# Nanobody mutations against a transglycosylase SLT domain-containing protein from unclassified Synechococcus

Target sequence: MLTAIRQVWPAAHHESAIRLARLESGLSPTARGCAGACLGLFQIHYSANRQLMAAMGIHTPDQLLDPVVNSTVAYRLFRESGWSPWGGQP

Starting nanobody, numbered sequentially like the target: QVQLQESGGGLVQAGGSLRLSCAASGSIGSIYYMDWDRQAPGKQRELVATIYGDGSLRYADSVKGRFTISRDNAKNTVYLQMNSLKPEDTAVYYCNAFIRDLSGLSRIYWGQGTQVTVSS

The two are predicted to dock like this:
């Protein structure tokens, strides 16, 4: 779990990203929240992000249960919008 | 395994052009995206341009209209054509890619960076 975050996020953001993943999913890559709509380490909402999902070739929600895929989507969202997708957390 | 090889950096006068290359080699199955990032001294790393697996493109506002990202799928190589360069474009430019290898393992790969210096 931590390797998936450290591999993807730059070192300056490791502590914050790990803290957020712990808050969102308890570091569980298989976590499902929001009545099943939020998935994985960073609780990514698949359908709310479907333009990005299609561009990346992520065609099923269950692909977000892969910790590296989830972490990479989360970092992409962070670069675009900061922590806003997670309500300003960590 | 996958490797990224960057090239094309250098010194150029303001108003000039450079073309950066990033070649991916190894056991490439599919490419989710390839990026160019940059980092100037004392600044945060900035996303410059992205080409996604479906061919769609994205640019930072600071480079729109001046930089073009493109891909040669036969060579698994991504290019960044940088025109109308400004001193503010001076930075180390990094290639990175999110790639699924032929065994189905997905990983981020990072280049070591290439220096671009734009003199006034």
């Amino acid at each position: 779990m931590l390797t998936a975050i450290r591999q993807v996020w730059p070192a300056a953001h490791h502590e914050s990203a790990i803290r957020l993943a712990r808050l969102e999913s308890g570091l569980s890559p298989t976590a499902r929240g929001c009545a099943g709509a939020c998935l994985g380490l960073f609780q990514i909402h698949y359908s709310a992000n479907r333009q990005l999902m299609a561009a990346m070739g992520i065609h099923t929600p269950d692909q977000l249960l892969d910790p590296v895929v989830n972490s990479t989507v989360a970092y992409r969202l962070f670069r675009e919008s900061g922590w806003s997708p997670w309500g300003g957390q960590p | 395994q996958v490797q990224l090889q960057e090239s094309g950096g250098g010194l150029v006068q303001a108003g000039g052009s450079l073309r950066l290359s990033c070649a991916a080699s190894g056991s490439i199955g599919s490419i989710y995206y390839m990026d160019w990032d940059r980092q100037a001294p004392g600044k945060q790393r900035e996303l410059v341009a992205t080409i996604y697996g479906d061919g769609s493109l994205r640019y930072a506002d600071s480079v729109k209209g001046r930089f073009t990202i493109s891909r040669d799928n036969a060579k698994n190589t991504v290019y960044l054509q940088m025109n109308s360069l400004k001193p503010e474009d001076t930075a180390v430019y990094y290639c990175n890619a999110f790639i699924r290898d032929l065994s189905g393992l997905s990983r981020i790969y990072w280049g070591q960076g290439t220096q671009v210096t734009v003199s006034s």

All structures and outcomes here come from computed predictions, not from measurements of binding.

## Y52H, F98W and R107G

When Y52H, F98W and R107G are introduced into the starting design, the first parent, predicted binding declines sharply. In the parent, Y52 in CDR2 rests against target L52, A55 and M56. In CDR3, F98 meets target M56, V69 and T72, while R107 only grazes the target. The variant cannot be placed reliably, and no single mutation can be blamed.

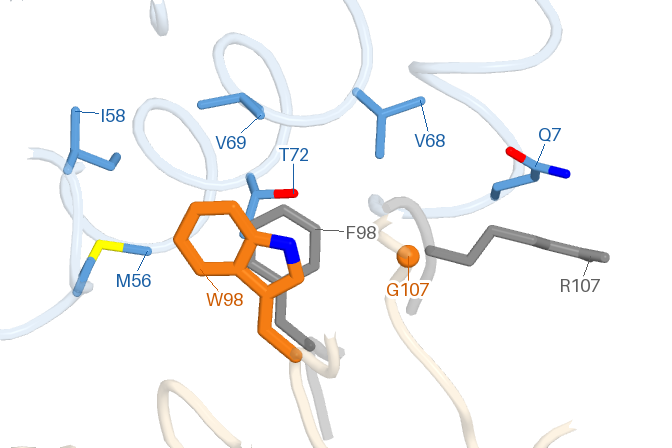
F98W and R107G near target Q7, M56, V68, V69 and T72, with old side chains gray, new ones orange and target residues blue. Dashes in these pictures mark polar contacts in a single prediction; the text follows the consensus of the predictions, so the two can differ.

## Y52K and I108V

Introduced into the binder, Y52K and I108V give a much weaker predicted affinity, with no dependable binding geometry. Lysine puts a charge where the Y52 ring covers nonpolar target residues, and valine shortens the CDR3 side chain touching target V8 and T72. Either could cost hydrophobic contact.

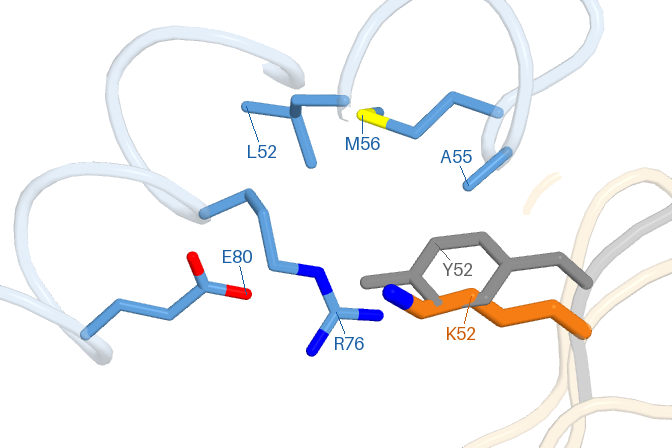
Y52K beside target L52, A55, M56 and R76.

## F98L

For predicted binding, F98L is beneficial, and the variant becomes the parent. Leucine keeps target V69 and T72 but gives up M56. Elsewhere, binder Y32 gains contact with target V69 and binder Y52 gains a hydrogen bond to target R76. The salt bridge from binder D37 to target R79 is lost, as is the contact of binder I108 with target T72. The smaller side chain may let its neighbors settle more favorably.

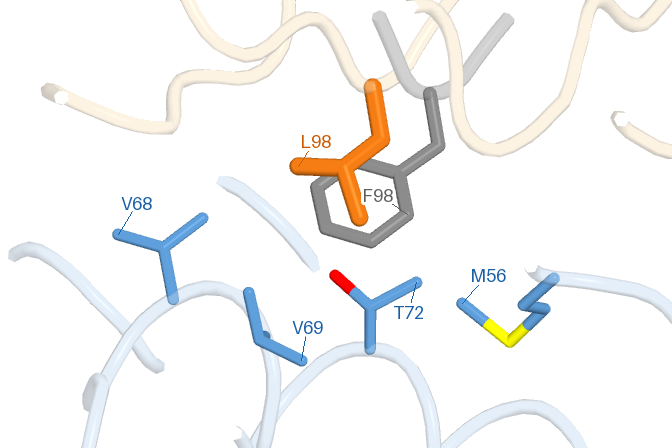
F98L among target M56, V68, V69 and T72.

## Y52N, G53R and D54G

Of the two, the parent and the Y52N, G53R, D54G variant, the better predicted binder is the parent, by far. Its G53 and D54 both form backbone hydrogen bonds with target A55. The variant, whose placement is uncertain, removes the ring at 52 and changes the flexibility of this CDR2 turn, which may disturb that pairing.

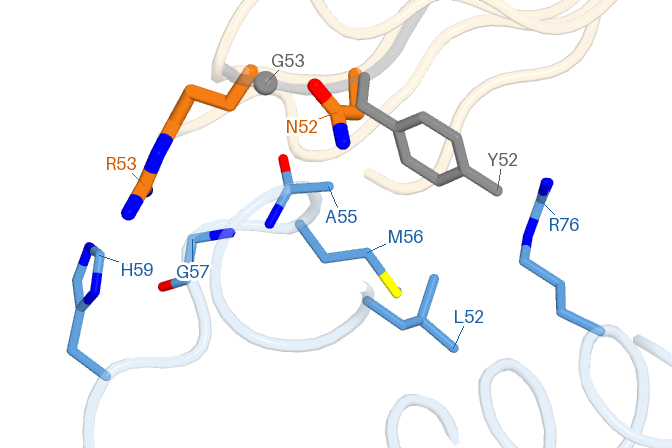
Y52N and G53R laid onto the parent's pose, near target L52, A55, M56 and R76.

## S56N and L98I

When S56N and L98I enter the parent, predicted binding falls steeply and no convincing complex emerges. Binder S56 only brushes target A55, whereas L98 sits against target V69 and T72. Isoleucine branches closer to the backbone and may fit there less well, though an effect of S56N cannot be excluded.

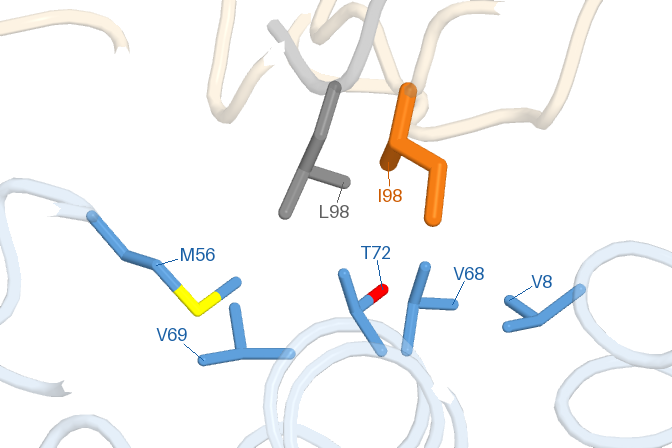
L98I near target V8, M56, V69 and T72.

## Y32N, Y33E and Y52F

Together, Y32N, Y33E and Y52F give a severely compromised predicted affinity and an unresolved pose. In the parent's CDR1, Y32 covers target M56, I58 and V69, and Y33 lies against target M56, T72 and R76. Small polar or charged replacements probably suit this largely nonpolar patch poorly. Y52F also removes the hydroxyl available to bond with target R76.

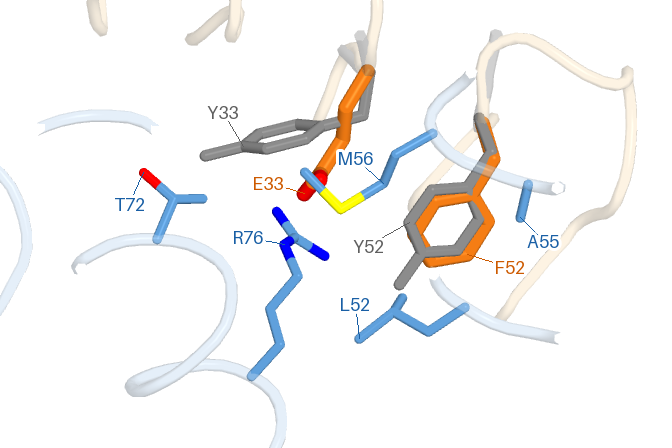
Y52F and Y33E laid onto the parent's pose, near target L52, M56, T72 and R76.

## Y33F and G53A

For modelled binding, Y33F with G53A is helpful, and both are carried forward. F33 keeps the tyrosine's contacts with target M56, T72 and R76, so the hydroxyl appears dispensable. A53 retains the backbone hydrogen bond to target A55 and adds a methyl group against target M56. That extra packing is a plausible source of the gain, although neither mutation is tested alone.

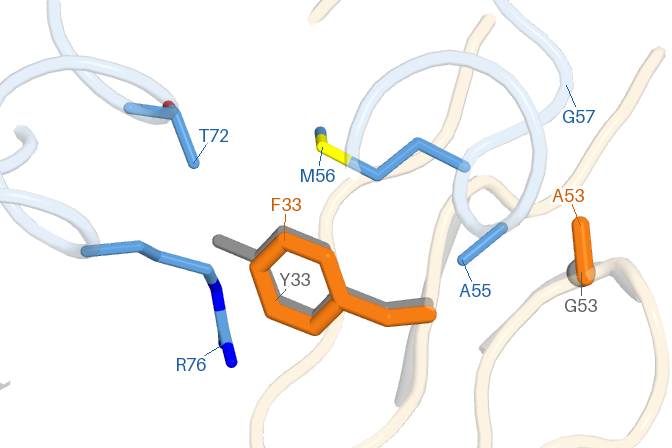
Y33F and G53A around target A55, M56, T72 and R76.

## Y52R and D54R

Between the parent and the Y52R, D54R variant, the predictions strongly prefer the parent. The variant finds no reliable position on the target. One arginine replaces the ring that hydrogen-bonds to target R76, possibly bringing like charges together, and the other reverses the charge beside target A55.

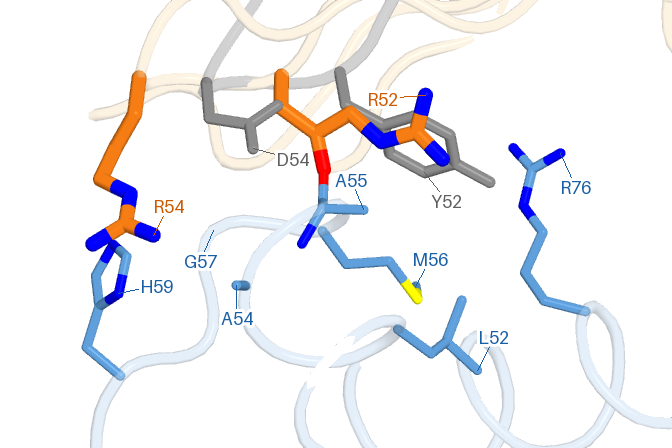
Y52R and D54R near target L52, A55, M56 and R76.

## F33M and Y52W

When F33M and Y52W are introduced, predicted binding declines. M33 still reaches target T72 and R76 but loses M56. W52 keeps target L52, A55 and M56, and leans on R76 without the hydrogen bond that tyrosine makes. Either loss could contribute.

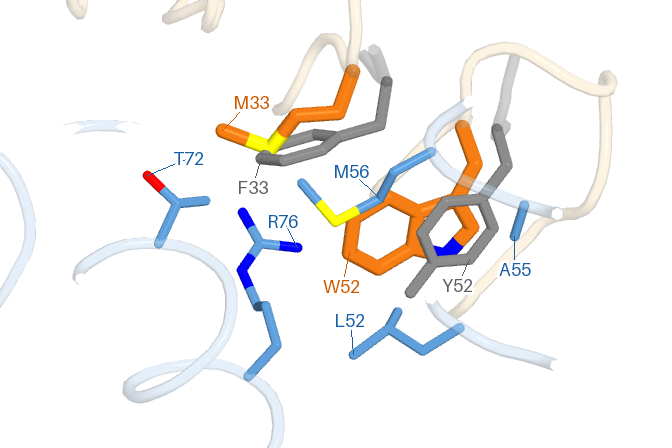
Y52W and F33M beside target L52, A55, M56, T72 and R76.

## Y32L, A53K and D54N

Introduced into the binder, Y32L, A53K and D54N give a far poorer predicted affinity, with no trustworthy pose. Leucine may not span target M56, I58 and V69 as Y32 does. Lysine replaces the methyl against target M56 with a long charged chain, and asparagine removes the negative charge at binder position 54. Their effects cannot be separated.

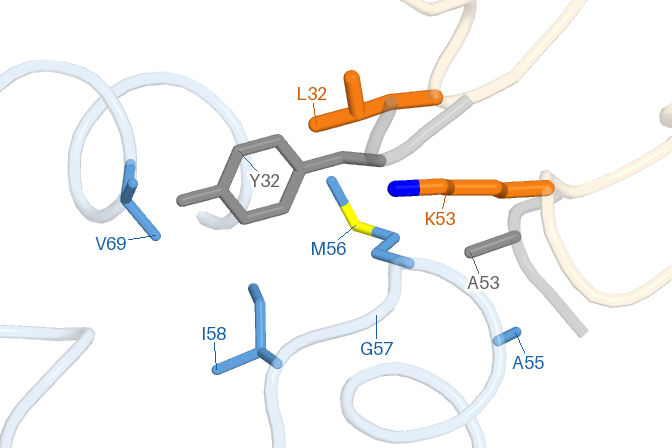
Y32L and A53K near target A55, M56, I58 and V69.

## Y32L and Y52F

For predicted binding, Y32L with Y52F is very harmful, leaving the binder's position undetermined. Both replacements stay hydrophobic, but the first drops the ring over target M56, I58 and V69, and the second cannot hydrogen-bond to target R76 through its side chain. Hydrophobicity alone seems insufficient for at least one of these positions.

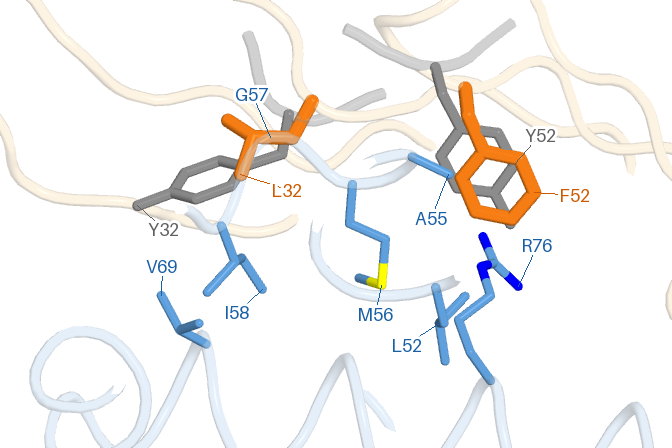
Y52F and Y32L near target L52, M56, I58, V69 and R76.

## G29S, R100K and I108L

Of the parent and the G29S, R100K, I108L variant, the better predicted binder is the variant, which becomes the new parent. Binder position 29 has no stable target contact before or after, and K100 just skims target Q63, where R100 held no lasting contact. L108 keeps the backbone hydrogen bond that I108 now makes to target Q7 and adds packing against target Q7 and V8. This is the likeliest explanation, but it is not isolated.

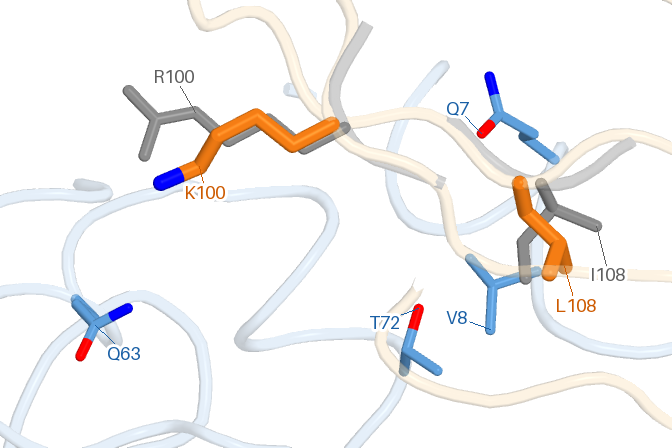
I108L and R100K near target Q7, V8, Q63 and T72.

## F33T, A53Y and L98V

When F33T, A53Y and L98V are introduced, predicted binding drops substantially. T33 gains a hydrogen bond to target R76 but loses T72, the shorter V98 loses target V69, and binder Y52 no longer hydrogen-bonds to target R76. Y53 keeps the alanine's contacts and also reaches target G57. The new contacts apparently do not make up for thinner packing on the helix carrying target V69 and T72.

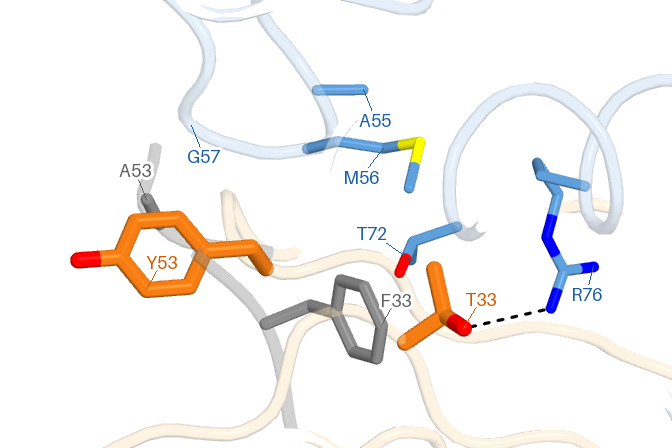
A53Y and F33T around target A55, M56, G57, T72 and R76.

## Y52W

Introduced alone, Y52W gives a reduced predicted affinity. Tryptophan again covers target L52, A55 and M56 and touches R76 without hydrogen-bonding to it. This mutation could therefore account for the decline seen alongside F33M. Tyrosine's combination of ring size and a terminal hydroxyl seems to suit the site better.

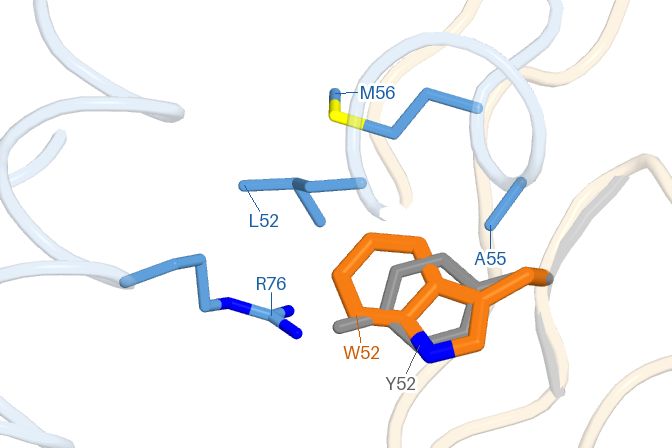
Y52W against target L52, A55, M56 and R76.

## Y32E, F33D and L108Q

For computed binding, the combination of Y32E, F33D and L108Q is strongly detrimental, and no credible pose results. Acids replace both CDR1 rings around target M56, and a polar amide replaces the leucine against target Q7 and V8. Burying such groups probably costs more than any attraction to target R76 repays.

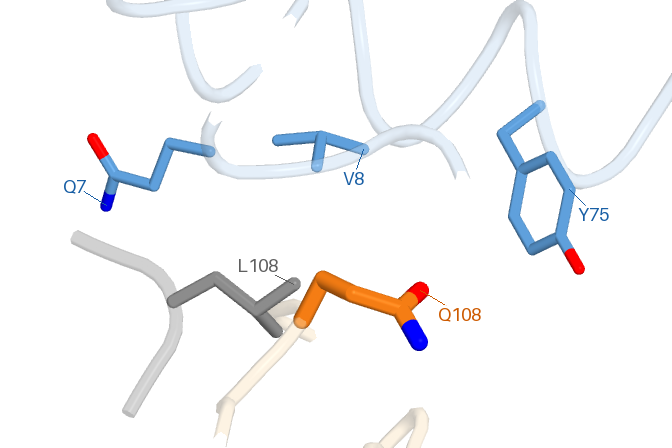
L108Q near target Q7, V8 and Y75.

## D54R

Of the two, the parent and the D54R variant, the parent is predicted to bind far better. R54 keeps both the backbone hydrogen bond and the packing with target A55, so the contacts do not explain the drop. Charge or the shape of the turn may matter, since every variant replacing binder D54 fares much worse.

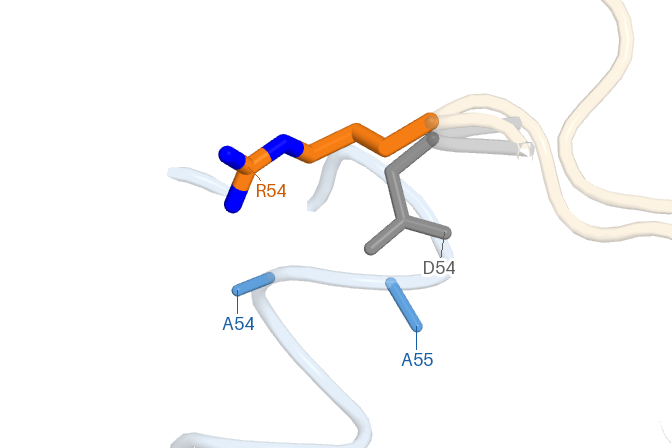
D54R beside target A54 and A55.

## The best design and what the target favors

The best design carries G29S, Y33F, G53A, F98L, R100K and I108L. It is predicted to bind far better than the starting nanobody, with moderate confidence in the modelled interface.

Final sequence: QVQLQESGGGLVQAGGSLRLSCAASGSISSIYFMDWDRQAPGKQRELVATIYADGSLRYADSVKGRFTISRDNAKNTVYLQMNSLKPEDTAVYYCNALIKDLSGLSRLYWGQGTQVTVSS

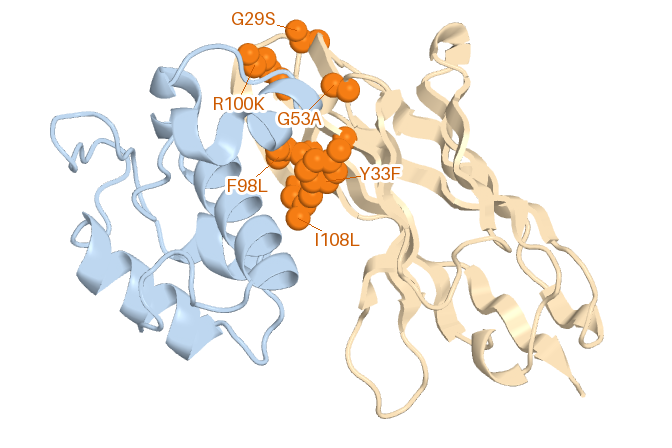
The final complex, with the target pale blue, the binder pale orange and side chains that differ from the start as orange spheres.

The predictions favor close nonpolar packing around target M56, V69 and T72, supplied by aromatic rings at binder positions 32 and 33, a small alanine at 53, and leucine rather than phenylalanine at 98. Leucine is also favored at binder 108, against target Q7 and V8. Support for positions 32, 33, 53 and 108 comes only from combined mutations.

In CDR2, the predictions favor tyrosine at 52, which covers target L52, A55 and M56 while hydrogen-bonding to R76, and aspartate at 54, whose backbone joins that of 53 in pairing with target A55. The unmutated binder residues D35 and R58 form salt bridges with target R76 and E80, respectively, while binder T50 hydrogen-bonds to target R76 and binder L47 contacts target R79. Their importance is untested.

The clearest mutations to avoid in the binder are Y52W and D54R, each unfavorable alone. Less directly, the predictions discourage other replacements of Y52, loss of the rings at 32 and 33, long or bulky residues at 53, isoleucine or valine at 98, and glutamine at 108.